# Mutating an antibody Fv against a bacterial transcriptional regulator

The target is a bacterial transcriptional regulator, possibly just one domain of it.

Target sequence: EDQHELALARAPQRASVPLEMIRAQKTSAAAFTLACSVSGLEDKEIYLALGIDAGYFSNIKKGKATLQADLLAQFCEVVGNTIYPEWTAFQVG

Starting Fv, numbered sequentially along each chain: VH: QVQLQETGGGLVQPGASMKLSCKASGFDIKSYTIYWVRQRPGQGLEWVAWISRLGGRTDYNDKVKGRATITRDTSSNTAYLQMSSLTSEDTAVYYCARKDNGIFYWGQGTTVTVSS VL: DIVLTQTPLTLPVSPGQRATISCRASQSVKSKLLNKLQWYQQKPGQPPKLLVYWGSYLESGVPARFSGSGSGTDFTLTIHPVEPEDFATYFCQQNRRYSLTFGGGTKLEIK

Folding the sequences together gives this model.
């Protein structure tokens, strides 16, 4: 599969999450959890597709770990949205 | 523009098979989970089958399991529902739907009538 | 499967009045931060039209007289004021599970 097809197919739909909902998240763990919830995937589907173990995934949701930066693009591809990087970008602006 | 168009409905005899098509326009069908959902006359909606955007996994409603197959063809950007051993219980409008971040976008539907 | 029970089955109202439709789930449809429950409008011969997603979020282009509320297992769609074009069937739908289920529908009828 060529990467342009994957990128186009994974482009966020504008109606999926209001921007204000993203910005209202208080922590990176909450933003991560929101991205997972919006995807409509079960947790197992996400962490298996990412190639990470369930404990690490759980710790990210609990705020005890953070998603490694090198996994960011793959995470957005798996969940089909860019909520998490959008939230992080809002924090530094 | 995003569009789904179902075709392949019509009158069929009991015991026959059918193959419905769902042509996608404006997006790549492989990139979204696709559902077939049906509505019997005067009744509510009922999911029939889905094919996942992650790895092409499939599943079927118990009422059609064993006699239904959902597939997709990226070269024609089309999803298909095949069903065999049709009965009057299968008479319905069949919709395909695209799941986008948990939100569903529907086609116009195609009507299948199973009568003797 | 998560069973969705709608009440009432038929709701006669006059234009200008408030219509209230209930959807109760046999188990919670909340997943993490989101209630995985939608409301649709359907007119004869047409596909379902999305009105509300995730329990209370209004789809773009849907008039503000539609609103959704509730959480977990109990959800409500409110139409106020009812307009002539609103007479249709309304149903809830959950996607907390891949095995989607739908409410049986509520037919909004002119009184």
């Amino acid at each position: 599969e060529d990467q342009h097809e994957l990128a186009l197919a994974r482009a966020p739909q504008r109606a999926s999450v209001p921007l204000e909902m993203i910005r209202a998240q208080k922590t990176s763990a909450a933003a991560f959890t929101l991205a997972c919830s919006v995807s409509g995937l079960e947790d197992k589907e996400i962490y298996l597709a990412l190639g990470i173990d369930a404990g690490y995934f759980s710790n990210i949701k609990k705020g005890k770990a953070t998603l490694q930066a090198d996994l960011l693009a793959q995470f957005c591809e798996v969940v089909g949205n860019t909520i998490y990087p959008e939230w992080t970008a809002f924090q530094v602006g | 523009q995003v569009q789904l168009q179902e075709t392949g409905g019509g009158l069929v005899q009991p015991g026959a098979s059918m193959k419905l098509s769902c042509k996608a326009s404006g997006f790549d069908i492989k990139s979204y989970t696709i559902y077939w959902v049906r509505q019997r006359p005067g009744q509510g909606l009922e999911w029939v089958a889905w094919i996942s955007r992650l790895g092409g996994r499939t599943d079927y409603n118990d009422k059609v399991k064993g006699r239904a197959t959902i597939t997709r063809d990226t070269s024609s950007n089309t999803a298909y529902l095949q069903m065999s051993s049709l009965t009057s219980e299968d008479t319905a409008v069949y919709y395909c739907a695209r799941k986008d971040n948990g939100i569903f976008y529907w086609g116009q539907g195609t009507t299948v009538t199973v009568s003797s | 499967d998560i069973v969705l029970t709608q009440t009432p089955l038929t709701l006669p109202v006059s234009p200008g009045q408030r219509a209230t439709i209930s959807c109760r789930a046999s188990q919670s449809v909340k997943s993490k931060l989101l209630n995985k429950l939608q409301w649709y409008q359907q007119k004869p011969g047409q596909p379902p039209k999305l009105l509300v997603y995730w329990g209370s979020y209004l789809e773009s282009g849907v008039p503000a007289r539609f609103s959704g509320s509730g959480s977990g297992t109990d959800f409500t769609l409110t139409i106020h004021p009812v307009e002539p074009e609103d007479f249709a069937t309304y149903f809830c739908q959950q996607n907390r599970r891949y095995s989607l289920t739908f409410g049986g529908g509520t037919k909004l009828e002119i009184k």

All structures and binding outcomes here are computational predictions, and none comes from an assay.

## CDR-H2 and CDR-L2

Trial 1 mutates VH Gly55 to Phe in CDR-H2. With this variant, binding is expected to increase greatly over the starting design. Glycine makes no steady contact, whereas the phenyl ring packs on target Ala49, probably covering a nonpolar patch of helix that was left bare. CDR-L1 also gains contacts: VL Leu33 reaches target Ala30, and VL Lys32 and Lys36 add hydrogen bonds to target Ser37. The variant becomes the incumbent, meaning the best design so far and the base for further mutations.

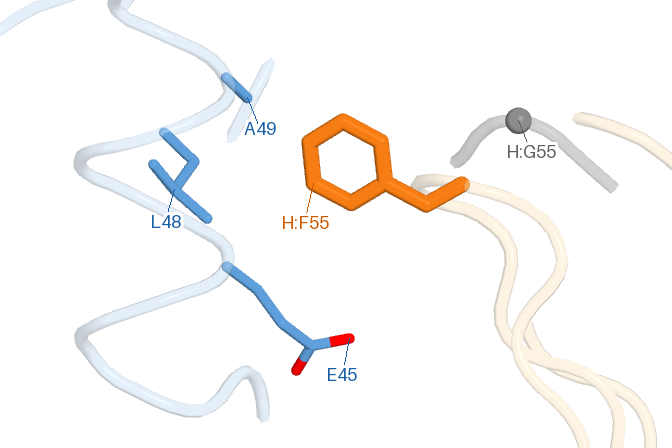
VH Gly55 to Phe, with the old side chain in gray, the new one in orange, and target Glu45, Leu48 and Ala49 in blue. Here and below, any dashes link polar atoms that lie close in one sampled model; the text goes by what most predictions agree on, which may be fewer bonds.

Trial 2 changes VL Tyr57 to Met in CDR-L2. Mutated this way, the Fv is predicted to bind much less strongly, so the incumbent stays. Both side chains pack on target Pro18 and Met21, so the local contacts alone do not explain the drop. However, the CDR-L1 contacts gained in trial 1 disappear. Tyrosine's flat, rigid ring may seat VL in a way that flexible methionine cannot.

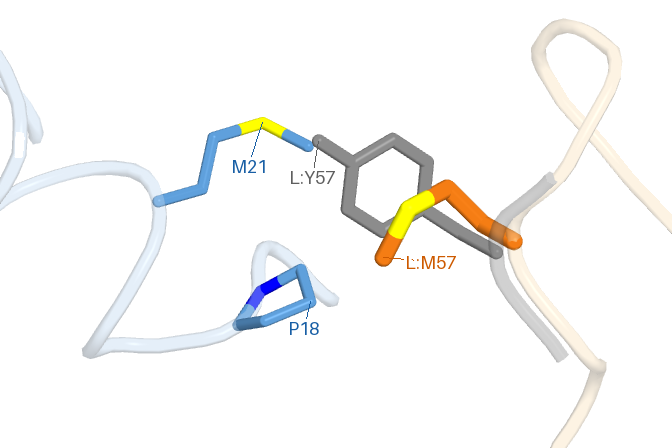
VL Tyr57 to Met, with target Pro18 and Met21.

## CDR-L1, CDR-H3 and their neighbors

Trial 3 combines VL Ser31 to Asp and Leu33 to Val in CDR-L1 with VL Arg96 to Leu in CDR-L3. Once these are made, the modelled Fv grips the target more tightly, and all three carry forward. Ser31 bonded to target Ser37 through its backbone, while Asp31 uses its side chain. The smaller Val33 keeps target Leu34 but lets go of Ala30 and Thr33, and position 96 has no steady contact either way. The pose shifts, and VL Lys32 loses its hold on target Cys36 and Ser37. A carboxylate suits a serine hydroxyl, but no single mutation can take the credit.

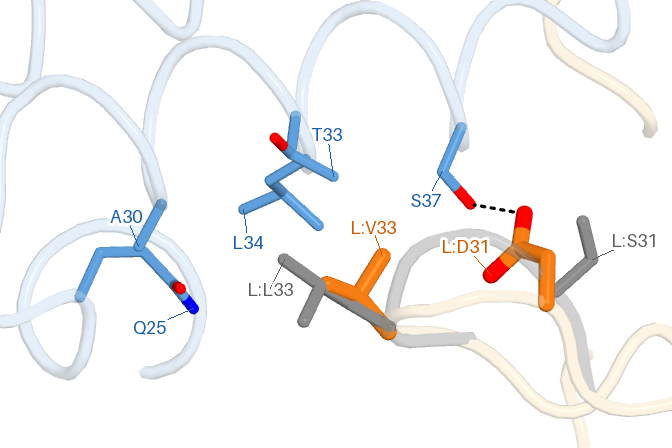
VL Leu33 to Val and Ser31 to Asp, with target Ala30, Thr33, Leu34 and Ser37.

Trial 4 makes VH Asp100 to Arg and Gly102 to Asp in CDR-H3, plus VL Val33 to Ala. Binding is expected to stay about level, and the incumbent is kept. Arg100 gives up a hydrogen bond to the backbone of target Ala15 and only grazes Gly80. Asp102 brushes target Ser37 through Gly40, a little more of that stretch than glycine did. Ala33 still packs on target Leu34, which suggests a small side chain is enough there. Elsewhere, packing gains and losses may roughly cancel.

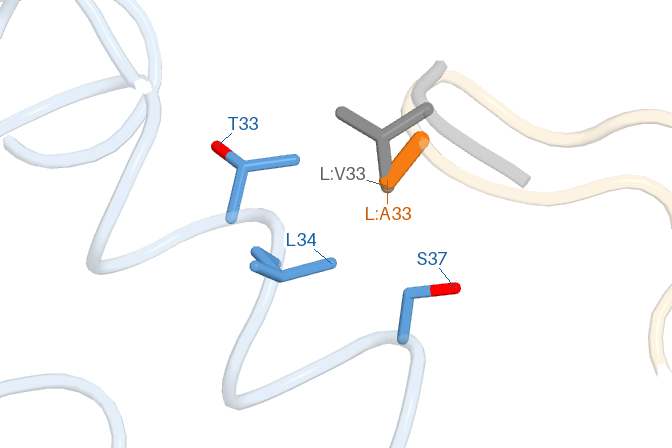
VL Val33 to Ala, with target Thr33, Leu34 and Ser37.

Trial 5 mutates VL Asp31 to Pro, VL Tyr57 to Trp and the framework residue VL Tyr53 to Lys. This Fv is predicted to bind far less strongly and is dropped. Proline loses the hydrogen bond to target Ser37. Lys53 hydrogen-bonds to target Ser16, which tyrosine only skimmed, and Trp57 keeps target Pro18 and Met21. The pose shifts, taking VL Trp54 off target Met21 and bringing both VH Asp100 and the like-charged VH Arg53 near target Arg10. Proline's constraint on the loop or tryptophan's bulk could be responsible.

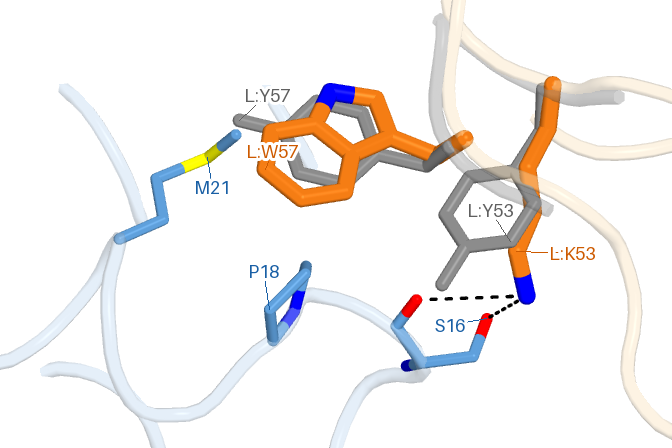
VL Tyr57 to Trp and Tyr53 to Lys, with target Ser16, Pro18 and Met21.

Trial 6 changes VH Arg57 to Lys in CDR-H2, along with VH Lys99 to Gln and Asp100 to Glu. The predicted grip is about as tight as the incumbent's, which stays. Arg57 formed salt bridges with target Glu42 and Glu45, but lysine hardly reaches Glu42. Gln99 loses the hydrogen bond to the backbone of target Gly40, and Glu100 trades the bond to target Ala15 for packing on Gln13 and Arg14. In the shifted pose VH Phe55 also packs on target Glu45. Either the new packing compensates, or the lost polar contacts contribute little.

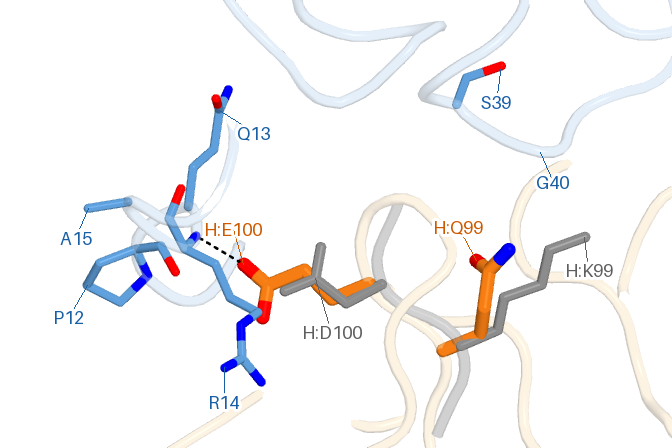
VH Asp100 to Glu and Lys99 to Gln, with target Gln13, Arg14, Ala15, Ser39 and Gly40.

Trial 7 makes VH Asp100 to Tyr, VL Val33 to Met and VL Lys36 to Asn. Binding is expected to decrease, so the incumbent holds. Both larger residues add contacts: Tyr100 packs on target Arg14 and Gly80 and bonds to the Gly80 backbone, while Met33 spreads over target Ala30, Thr33 and Leu34. The shorter Asn36, though, loses lysine's hydrogen bond to the backbone of target Ser37. The pose moves, and VH Lys99 and Asn101 lose their bonds to target Gly40 and Asn81. Those also go in trial 6 without a net cost, making Lys36 a plausible but unproven explanation.

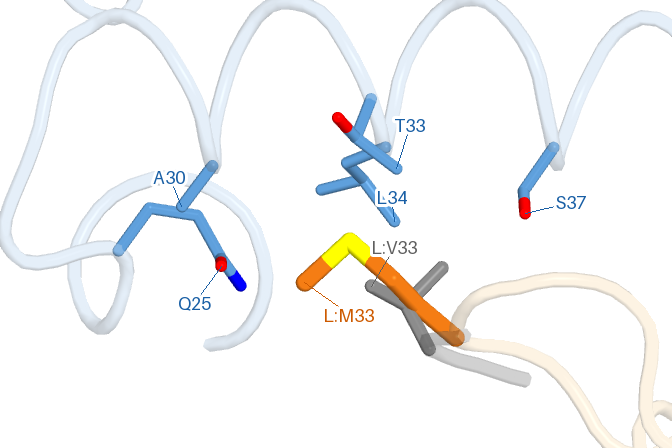
VL Val33 to Met, with target Ala30, Thr33, Leu34 and Ser37.

Trial 8 pairs VH Asp28 to Thr in CDR-H1 with VL Lys32 to Glu. The mutated Fv is predicted to bind more strongly and becomes the incumbent. Position 28 has no steady contact before or after. Lys32 was only packing on target Thr33; glutamate keeps that and adds a salt bridge to target Lys61, despite sitting near the like-charged Asp43. The bridge is the likeliest source of the gain, although the pose shifts and neither mutation is tested alone.

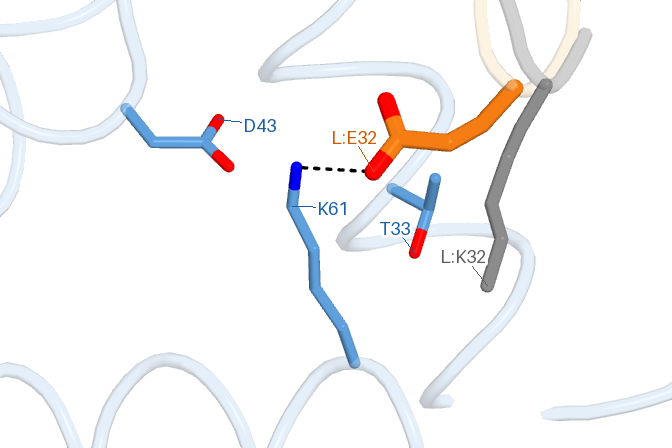
VL Lys32 to Glu, with target Thr33, Asp43 and Lys61.

## CDR-L3, CDR-H3 and the surrounding loops

Trial 9 shortens VL Leu100 to Val in CDR-L3. The modelled Fv holds the target about as tightly as before, and the mutation is not kept. Neither residue makes steady contact. VH Asn101 loses its hydrogen bonds to target Gly80 and Asn81, which suggests they are dispensable.

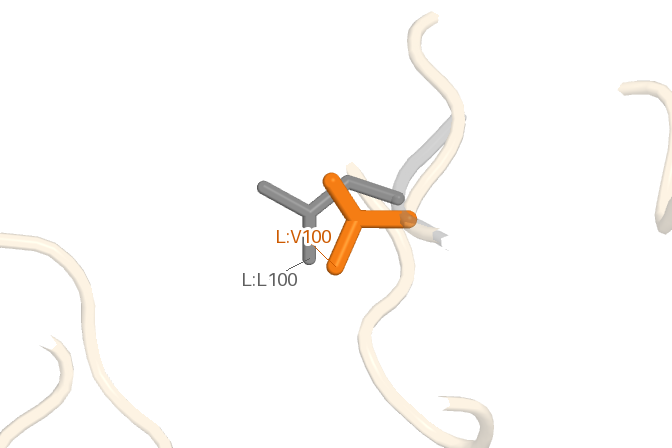
VL Leu100 to Val, with no target residue close enough to draw.

Trial 10 mutates VH Gly102 to Ser. Binding is expected to remain level, leaving the incumbent unchanged. Glycine only brushed target Val38 and Ser39, while serine hydrogen-bonds to the backbone of Val38 and Gly40. Polar groups must shed water to pair up, so the new bonds may only repay that cost.

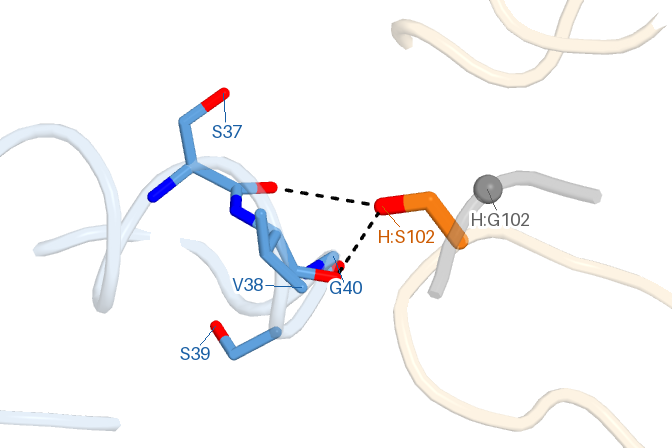
VH Gly102 to Ser, with target Val38, Ser39 and Gly40.

Trial 11 combines VH Tyr32 to Phe, VL Glu32 to Tyr and VL Tyr98 to Lys. This Fv is predicted to bind less strongly and is set aside. VH position 32 has no steady contact either way. VL Tyr32 bonds to target Gln25 and packs on Gln25, Ala30, Thr33 and Leu34, but forfeits the Lys61 salt bridge. Lys98 still packs on target Glu42 and replaces tyrosine's packing and hydrogen bond on Glu45 with a salt bridge. VL Val33 also comes off target Leu34, and VL Trp54 off Met21. Losing the Lys61 bridge would fit trial 8, but the lost packing could matter as much.

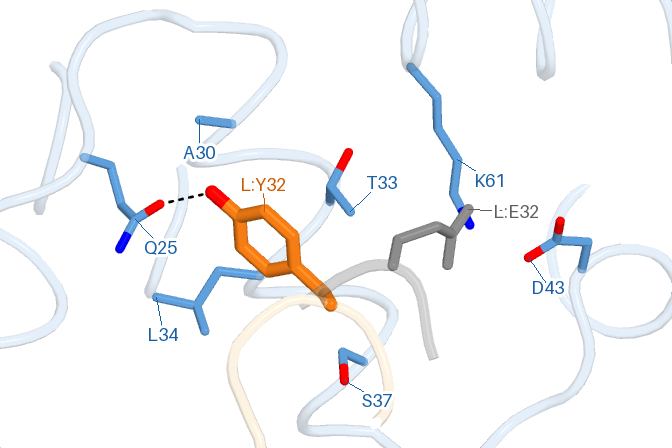
VL Glu32 to Tyr, with target Gln25, Ala30, Thr33, Leu34 and Lys61.

Trial 12 makes VH Leu54 to Val, VH Tyr105 to Ser and VL Tyr53 to Ala. The predicted grip is about the same, so the incumbent stays. Val54 packs on target Leu41 and Glu45 as leucine did, and position 105 has no steady contact in either form. Ala53 loses the hydrogen bond and packing that tyrosine now makes on target Ser16. Meanwhile VH Ser31 and Tyr32 pack on target Arg10, which also comes near the like-charged VH Arg53. The Ser16 contact seems minor, or else is offset.

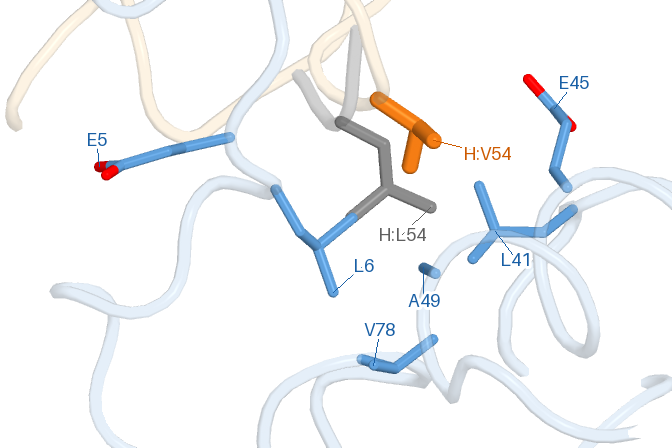
VH Leu54 to Val, with target Leu41, Glu45, Ala49 and Val78.

Trial 13 changes VH Arg53 to Ile, VL Asp31 to Tyr and VL Tyr98 to Arg. Binding is expected to decrease sharply, and the variant is dropped. The complex cannot be modelled with confidence, so the new contacts are unknown. In the incumbent, Arg53 bonds to the backbone of target Val78, Asp31 bonds to target Ser37, and Tyr98 lies against target Glu42 and Glu45. Isoleucine's side chain cannot donate a hydrogen bond, and tyrosine is much bulkier than aspartate. Disturbing these separate anchors together may be too much, but the blame cannot be divided.

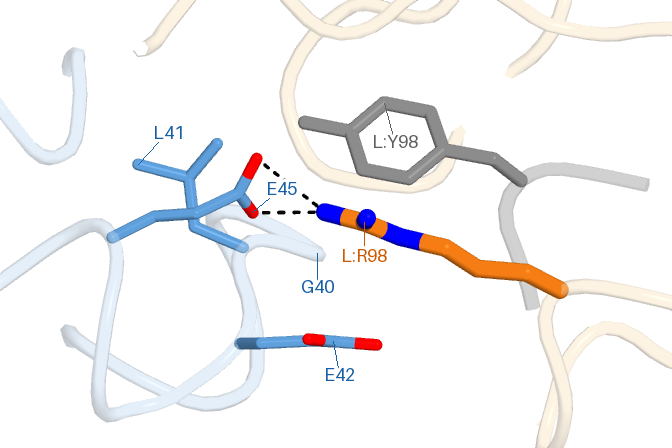
VL Tyr98 to Arg, with target Gly40, Leu41, Glu42 and Glu45.

Trial 14 joins VH Gly102 to Ser with VL Leu100 to Val. The pair is predicted to bind about as strongly as the incumbent and is not kept. Ser102 bonds to the backbone of target Val38, Val100 makes no steady contact, and VH Asn101 again loses target Gly80 and Asn81. Together the mutations look as neutral as they do apart.

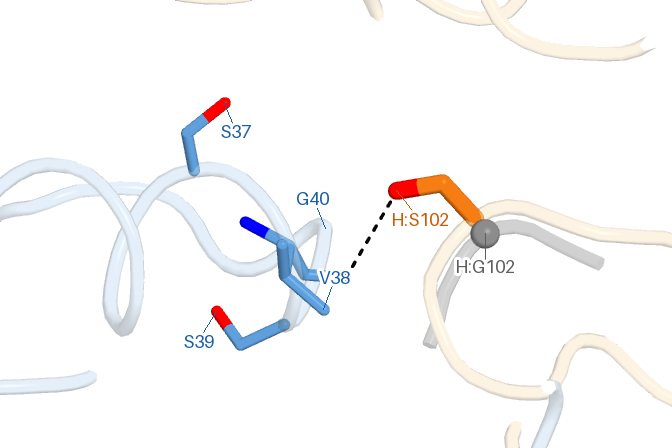
VH Gly102 to Ser, with target Ser37, Val38, Ser39 and Gly40.

## The rim of the binding site

Trial 15 mutates VH Lys30 to Ser in CDR-H1. The modelled grip is about equal to the incumbent's, which stays. Target Glu5 is nearby, but neither residue makes steady contact, so removing the positive charge apparently breaks nothing useful.

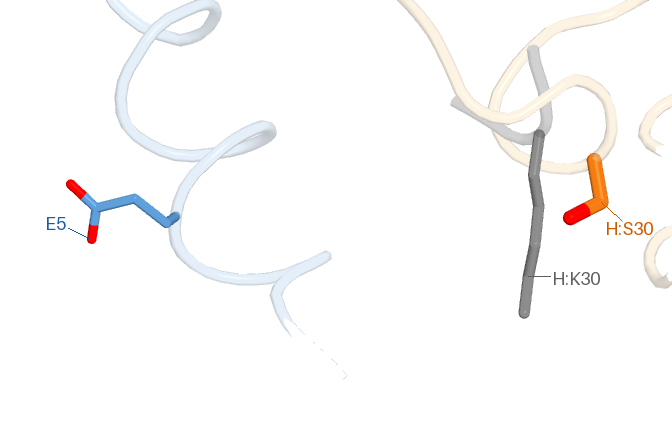
VH Lys30 to Ser, with target Glu5.

Trial 16 changes VL Arg97 to Thr in CDR-L3. Binding is expected to hold level, and arginine is retained. Although it is next in sequence to VL Tyr98, this position has no steady target contact with either side chain, which probably explains the tolerance.

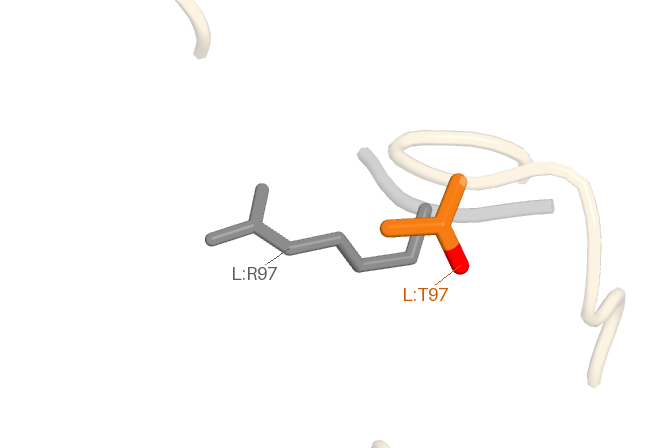
VL Arg97 to Thr, with no target residue in drawing range.

Trial 17 makes VL Gly55 to Ala in CDR-L2. This Fv is predicted to bind about as strongly, so glycine stays. Neither residue engages the target, and the loop seems to accept the methyl group without disturbing VL Trp54 or Tyr57.

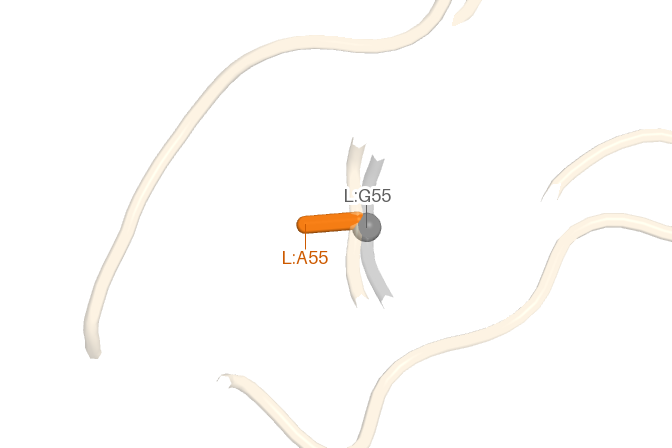
VL Gly55 to Ala, with no target residue near enough to show.

Trial 18 mutates VH Thr58 to Ile in CDR-H2. The predicted grip is essentially unchanged, and the incumbent is kept. Neither side chain makes steady contact, so the added nonpolar surface presumably has nothing on the target to cover.

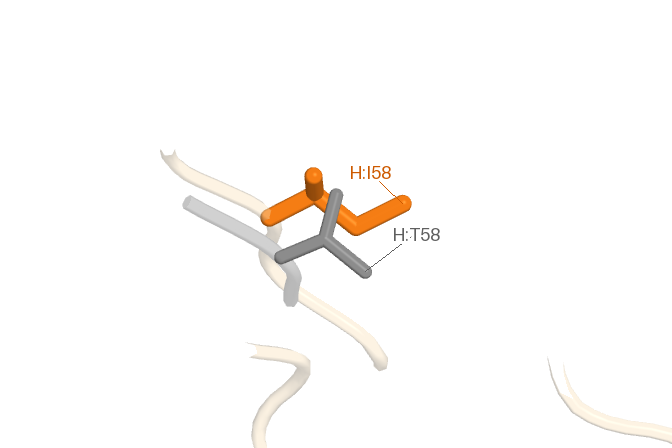
VH Thr58 to Ile, with no target residue close enough to draw.

## The whole interface

The best design is the incumbent from trial 8, which is predicted to bind far more strongly than the start and has a confidently modelled interface. It carries VH Asp28 to Thr and Gly55 to Phe, plus VL Ser31 to Asp, Lys32 to Glu, Leu33 to Val and Arg96 to Leu.

Final sequence: VH: QVQLQETGGGLVQPGASMKLSCKASGFTIKSYTIYWVRQRPGQGLEWVAWISRLFGRTDYNDKVKGRATITRDTSSNTAYLQMSSLTSEDTAVYYCARKDNGIFYWGQGTTVTVSS VL: DIVLTQTPLTLPVSPGQRATISCRASQSVKDEVLNKLQWYQQKPGQPPKLLVYWGSYLESGVPARFSGSGSGTDFTLTIHPVEPEDFATYFCQQNLRYSLTFGGGTKLEIK

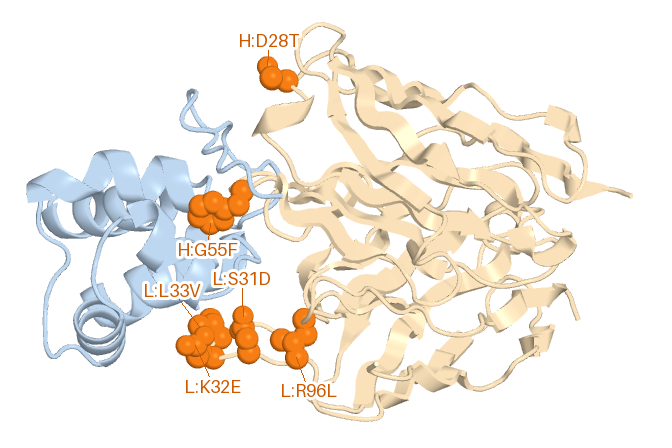
The final complex, with the target in pale blue, the Fv in pale orange and the side chains that differ from the start as orange spheres.

The predictions favor nonpolar cover at both ends of the site. The clearest evidence comes from single mutations: Phe over Gly at VH 55, against target Ala49, and Tyr over Met at VL 57, against target Pro18 and Met21. Nearby, an aliphatic residue at VH 54 covers target Leu41. VL Leu34 and Trp54 cover target Met21 and Val38, though neither is ever mutated.

Along the target helix bearing Thr33 to Val38, the favored CDR-L1 has Asp31 and Lys36 bonding to target Ser37, a compact residue at 33 against target Leu34, and Glu32 pairing with target Lys61. The best design also keeps VH Arg53 on the backbone of target Val78, and VL Tyr98 and VH Arg57 at target Glu45. The evidence here comes from combined mutations and is less certain.

The predictions argue against replacing VL Tyr57, and more tentatively against Pro or Tyr at VL 31, a short side chain at VL 36, or a basic residue at VL 98. Extra CDR-H3 hydrogen bonds bring no predicted gain, nor do single mutations at positions that stay clear of the target.